The target is a DUF6894 domain-containing protein from an unclassified Mesorhizobium.

Target sequence, possibly one domain of the protein: MARFFFDLTENGNVTEDNEGSELPDTETATDEAVKALTEIARETLPHDGNECELAFIIRDEERPIAEAVIRFELRPL

Starting nanobody (VHH) binder, numbered sequentially along the chain: QVQLQESGGGLVQPGGSLRLSCAASGFTFKDYIMSWVRQAPGEGREWVSSITGKTGLKYYADSVKGRFTIARDNVKNTLYLLMDSLKSDDTAVYYCARQGNNGEFDSWGQGTQVTVSS

Computed backbone of the complex, before any changes:
């Protein structure tokens, strides 16, 4: 068990996770981040926008350890 | 073949500045968290700073926060460390490192020496 922190970025706007979560290992933390990110994407990808970038930065207590990113582009024809 | 090559180290006086560079090749540079790690004589390796790949977020150890600036150029595949207000405690070999699976460093450069002395 270790404590992991999940900072959300939405088009450059960062929401820091100051509480953290106790998880068994890094693989579990990255899986949870990806799962949560896809749920956020489903609700927030633009009805009006042409592009969006969502990411979680996964940190342990010392430093960032992984980055999960979703990019959406709607290109006119 | 992952290759990381640091440059820009040298001898400076306290209060001085240096810019380190790390040329990267053999992998998709923009997809990886990149880090600077230093090792002073007789000590273990100490994480200094990281920058995320695509989002470009910057993270620093407390010992260097406010004095050092990490940056990357994803077109030139180059990692930078701008060091200001250098102190004797910053004397170390500085390594460029790629962060791999599970957050561990999986590739390292040869290091560049920074010496801060009056």
């Amino acid at each position: 068990m270790a404590r992991f922190f999940f900072d959300l970025t939405e088009n450059g706007n960062v929401t820091e996770d100051n509480e953290g979560s106790e998880l068994p290992d890094t693989e579990t933390a990255t899986d949870e981040a990806v799962k949560a990110l896809t749920e956020i994407a489903r609700e927030t990808l633009p009805h009006d926008g042409n592009e969006c970038e969502l990411a979680f930065i996964i940190r342990d207590e010392e430093r960032p350890i992984a980055e999960a990113v979703i990019r959406f582009e709607l290109r006119p024809l | 073949q992952v290759q990381l090559q640091e440059s820009g180290g040298g001898l400076v006086q306290p209060g001085g500045s240096l810019r380190l560079s790390c040329a990267a090749s053999g992998f998709t540079f923009k997809d990886y968290i990149m880090s600077w790690v230093r090792q002073a004589p007789g000590e273990g390796r100490e994480w200094v700073s990281s920058i995320t790949g695509k989002t470009g977020l910057k993270y620093y150890a407390d010992s260097v926060k406010g004095r050092f600036t990490i940056a990357r150029d994803n077109v030139k595949n180059t990692l930078y460390l701008l060091m200001d207000s250098l102190k004797s405690d910053d004397t170390a070999v500085y390594y460029c490192a790629r962060q791999g699976n599970n957050g561990e460093f999986d590739s390292w450069g040869q290091g560049t020496q920074v010496t801060v002395s009056s």

All structures and binding outcomes here are computed predictions, not laboratory measurements.

## Design 1: position 102

In terms of binding, is changing the binder's N to D at position 102 an improvement or a regression?

Result: Neither; it is predicted to perform on par. This CDR3 residue only grazes target T26 in either form, so the added negative charge seems to have little to act on. The starting sequence remains the parent, meaning the best design so far.

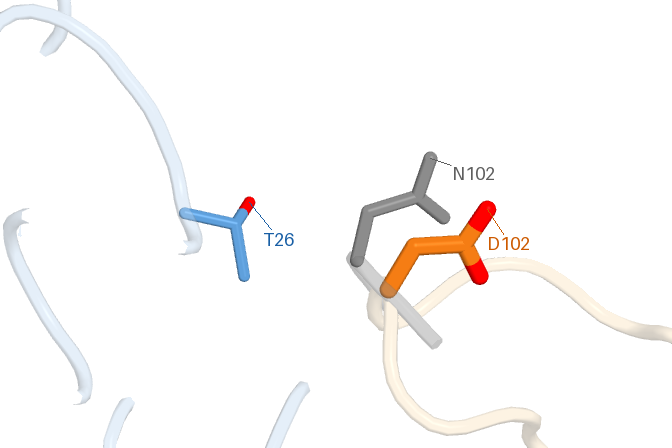
N to D at position 102 near target T26, with the old side chain gray, the new one orange and target residues blue. Dashes in these pictures mark polar contacts in a single prediction; the text follows the consensus of the predictions, so the two can differ.

## Design 2: position 52

Does T to N at position 52 help, hurt or make no difference?

Result: It hurts predicted binding badly. The parent's T52, in CDR2, rests against target I57. The variant cannot be placed reliably, but the more polar asparagine may be a poor partner for that hydrophobic side chain. T52 stays.

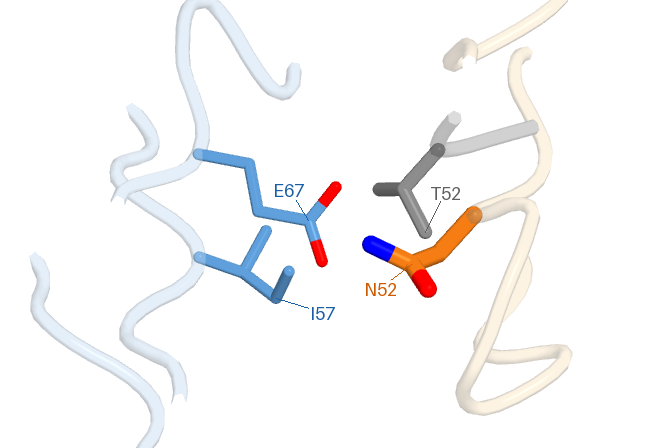
T to N at position 52, with target I57 and E67.

## Design 3: position 33

How would I to W at position 33 change the interaction with the target?

Result: It is predicted to weaken it greatly. Binder I33, in CDR1, lies against target P64, I65 and A66. Tryptophan yields no dependable binding geometry, perhaps because its rings are too bulky for this patch. The change is dropped.

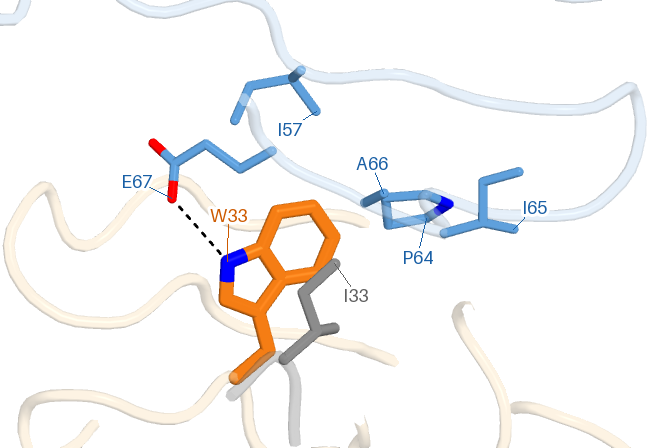
I to W at position 33, with target I57 and P64 through E67.

## Design 4: positions 28, 54 and 102

Together, are T to A at position 28, K to I at position 54 and N to D at position 102 an improvement or a regression?

Result: A predicted improvement. In CDR2, K54 touches target V69 and R71, putting two positive charges close together. I54 keeps the V69 contact and a backbone hydrogen bond to target E67 without that repulsion. Before and after, binder position 28 in CDR1 makes no lasting contact, and position 102 only brushes target T26.

Relief of repulsion is a plausible cause, though the change at 54 is not tested alone. All three changes enter the new parent.

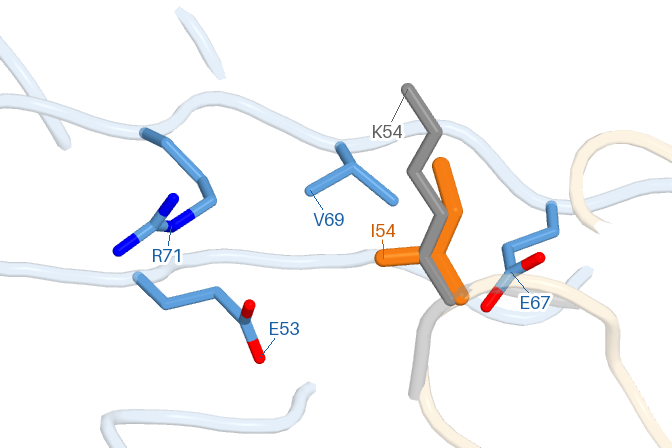
K to I at position 54, with target E53, E67, V69 and R71.

## Design 5: position 53

Is G to P at position 53 helpful, harmful or neutral?

Result: It helps predicted binding. Glycine's backbone hydrogen bond to target E67 gives way to contact between the proline and E67. Binder T52 gains a hydrogen bond to E67, while binder I33 loses touch with target P64. Proline restricts the backbone and may hold CDR2 in a favorable shape. This design becomes the parent.

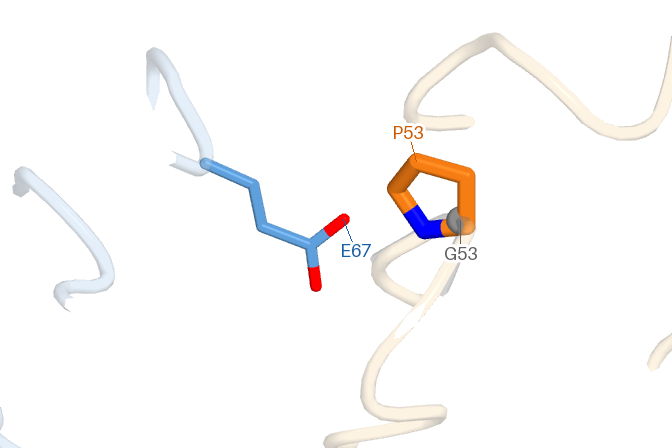
G to P at position 53, with target E67.

## Design 6: position 52

What would T to R at position 52 do to the interaction?

Result: It is expected to weaken it severely. T52 now both touches target I57 and hydrogen-bonds to target E67. The variant's placement is uncertain, but arginine may be too long for this spot despite the acidic neighbor. The parent stands.

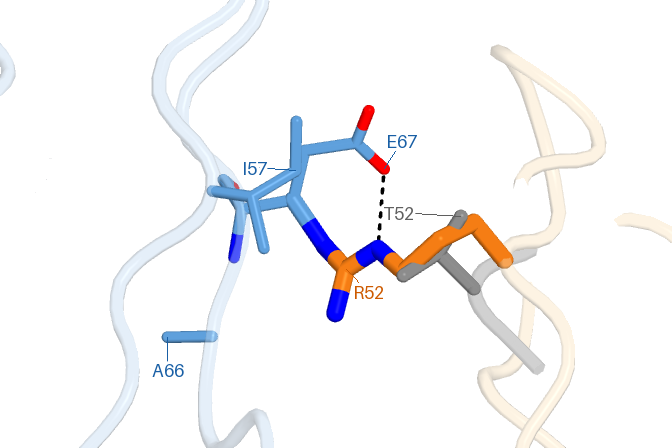
T to R at position 52, with target I57, A66 and E67.

## Design 7: positions 54, 102 and 103

Is combining I to Y at position 54, D to T at position 102 and G to M at position 103 an improvement or a regression?

Result: Neither; predicted binding is about the same. Y54 adds a hydrogen bond and contact with target E53. In CDR3, M103 reaches target T30, I65 and A66 while keeping the backbone hydrogen bond to target R63, and T102 has no steady partner.

Meanwhile, binder T55 stops packing against target E67, and binder E104 loses a salt bridge with target R63. Gains and losses may cancel, and none of the changes is kept.

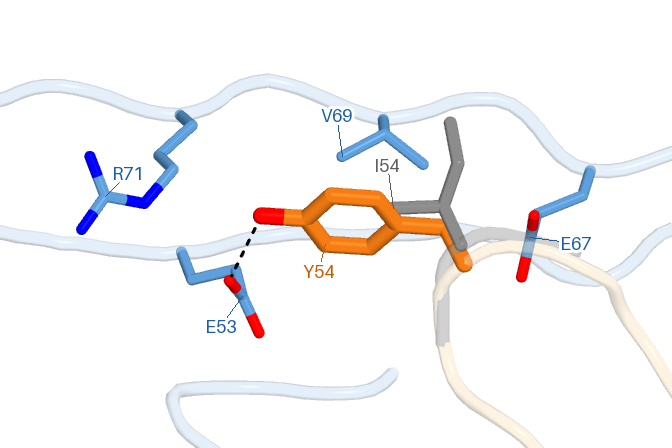
I to Y at position 54, with target E53, E67, V69 and R71.

## Design 8: position 54

How does I to V at position 54 rate: helpful, harmful or neutral?

Result: Neutral, by prediction. Valine preserves the backbone hydrogen bond to target E67 and the contacts with target E67 and V69, suggesting that isoleucine's extra carbon adds little. The parent keeps I54.

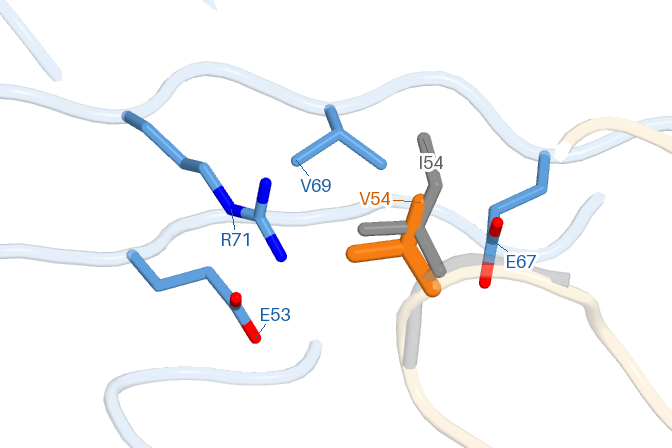
I to V at position 54, with target E53, E67, V69 and R71.

## Design 9: position 105

How would F to Q at position 105 change the interaction?

Result: It is predicted to weaken it. F105, in CDR3, lies against target R63, which glutamine hardly reaches. An aromatic ring offers arginine a broad, electron-rich face, and losing it probably accounts for the decline. F105 stays.

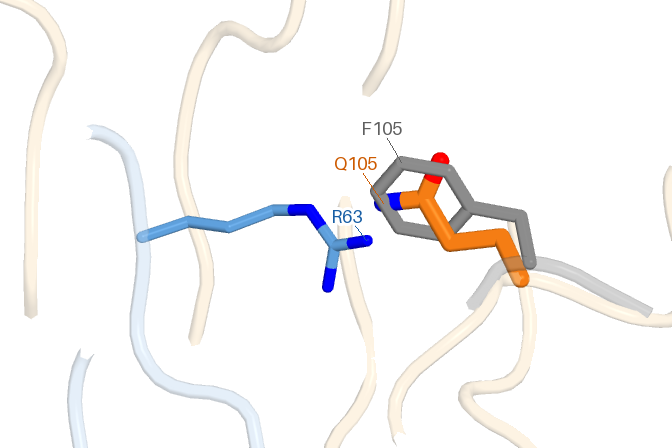
F to Q at position 105, with target R63.

## Design 10: position 102

Is D to M at position 102 an improvement or a regression over the parent?

Result: Neither; computed binding is on par. Methionine, like aspartate, only skims target T26. The salt bridge from binder E104 to target R63 disappears at no evident cost. The parent is unchanged.

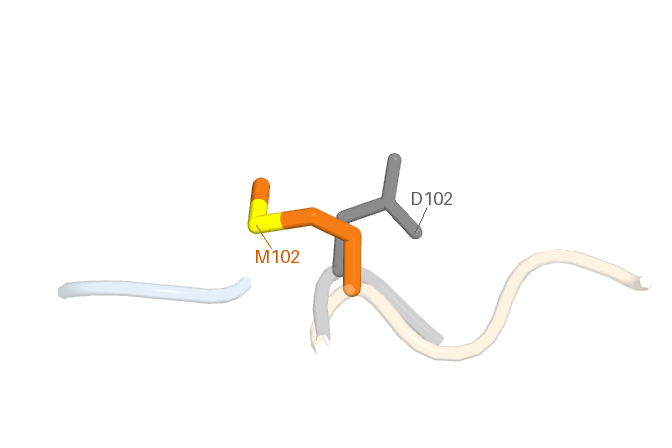
D to M at position 102, with no target residue close enough to draw.

## Design 11: position 102

Does D to H at position 102 help, hurt or make no difference?

Result: It makes little predicted difference. Histidine also stays at the fringe of target T26, and the same salt bridge is lost. Position 102 appears too peripheral for its chemistry to matter much. D102 stays.

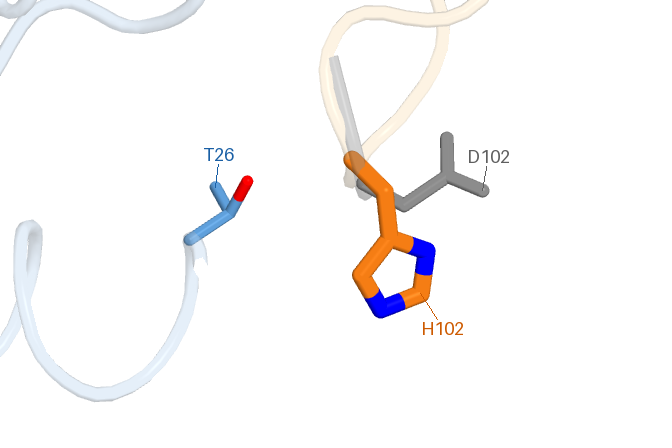
D to H at position 102, with target T26.

## Design 12: position 33

How would I to K at position 33 affect the interaction?

Result: It is expected to weaken it sharply. The parent's I33 sits against target I65 and A66. No trustworthy arrangement emerges with lysine, whose charge would presumably be costly to bury on this nonpolar surface. The change is discarded.

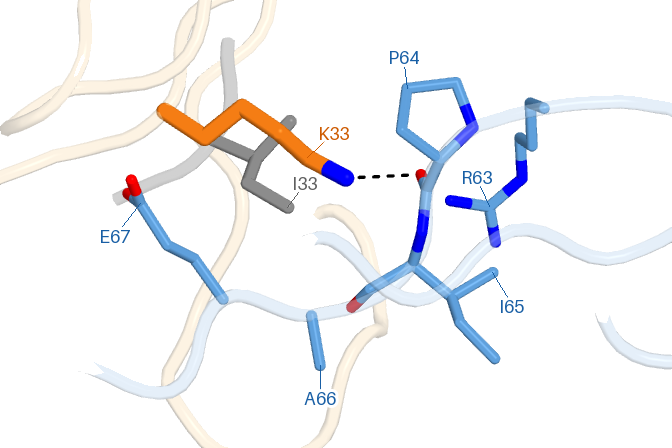
I to K at position 33, with target R63 through E67.

## Design 13: position 99

For binding, is Q to V at position 99 an improvement or a regression?

Result: A predicted improvement. Q99, in CDR3, hydrogen-bonds to target R63 and the backbone of target P64. Valine gives up those bonds and settles against target I65, while binder I33 regains its contact with P64. A compact nonpolar fit seems worth more here than hydrogen bonds that must compete with water. V99 is carried into the new parent.

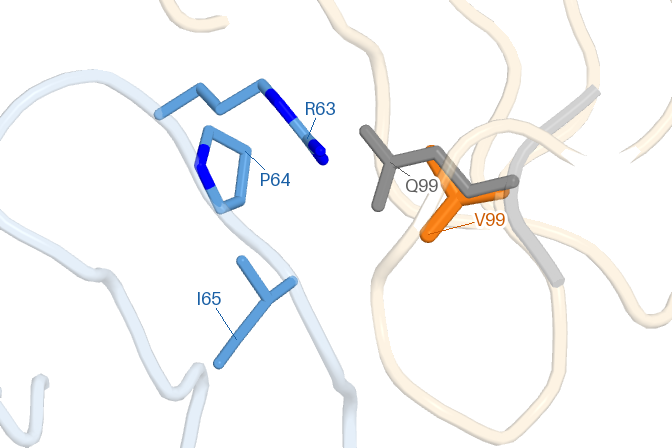
Q to V at position 99, with target R63, P64 and I65.

## Design 14: position 50

Is S to K at position 50 helpful, harmful or neutral?

Result: Very harmful to predicted binding. The small S50, in CDR2, fits against target P64. The variant has no reliable modelled position, but lysine could crowd that proline and bring positive charge near target R59 and R63. S50 stays.

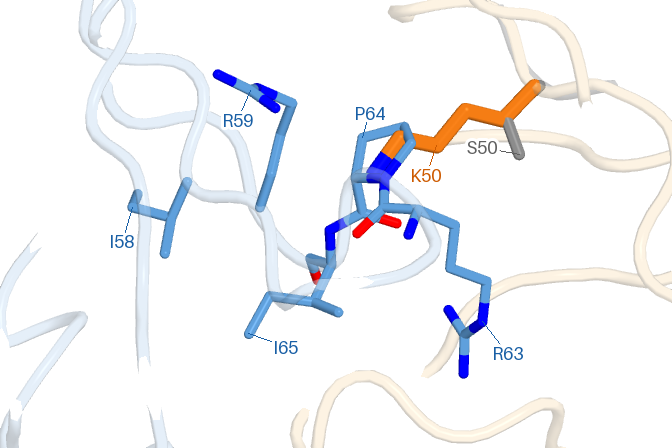
S to K at position 50, laid onto the parent's pose, with target I58, R59, R63, P64 and I65.

## Design 15: position 58

What would K to L at position 58 do to the interaction?

Result: The prediction is that it likely wouldn't change it. Neither side chain at this CDR2 position holds a contact with the target, although binder L57 and Y59 on either side do. The parent keeps K58.

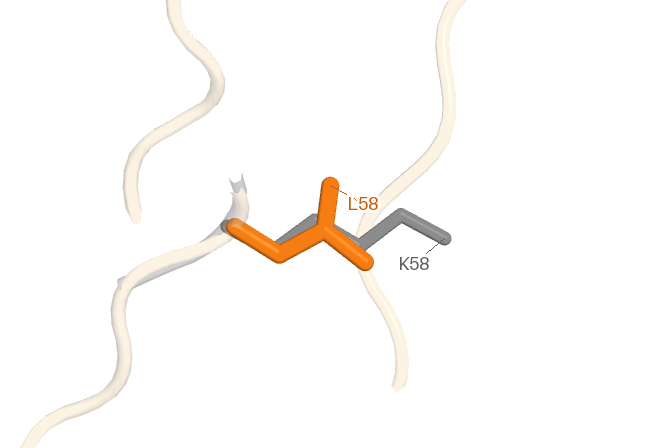
K to L at position 58, with no target residue near enough to show.

## Design 16: position 33

Is I to N at position 33 an improvement or a regression over the parent?

Result: A predicted regression. Asparagine trades contact with target P64, I65 and A66 for a hydrogen bond to the P64 backbone. Binder T52 also loses its hydrogen bond to target E67, and binder V99 its contact with target I65. The new bond apparently cannot replace the nonpolar fit, and I33 stays.

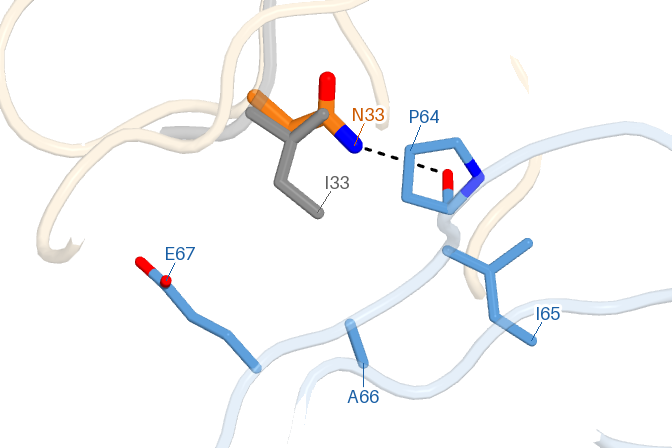
I to N at position 33, with target P64 through E67.

## Which design is best overall?

Design 13 is best, with predicted binding far better than the start. It carries T to A at position 28, G to P at 53, K to I at 54, Q to V at 99 and N to D at 102.

Final sequence: QVQLQESGGGLVQPGGSLRLSCAASGFAFKDYIMSWVRQAPGEGREWVSSITPITGLKYYADSVKGRFTIARDNVKNTLYLLMDSLKSDDTAVYYCARVGNDGEFDSWGQGTQVTVSS

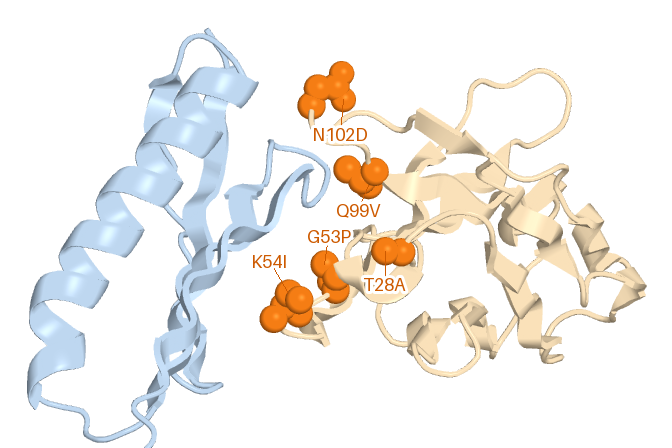
The final complex, with the target pale blue, the binder pale orange and side chains that differ from the start as orange spheres.

## What does this target want from a binder?

Against target P64, I65 and A66, the predictions favor modestly sized, branched nonpolar side chains, binder I33 and V99, alongside the small S50. Beside target R63, they favor the aromatic F105.

Around target I57, E67 and V69, they favor threonine at binder position 52, proline at 53 and probably an uncharged, hydrophobic residue at 54, where valine matches isoleucine.

Other modelled contacts are never varied: binder W47 meets target E62 and R63, binder L57 meets target V14 and I57, and binder T55 and Y59 hydrogen-bond to target E67 and D7, respectively.

The predictions argue against W, K or N at binder position 33, K at 50, N or R at 52, Q at 105 and probably positive charge near target R71. Changes at binder positions 58 and 102 matter little, and an extra hydrogen bond does not by itself promise better predicted binding.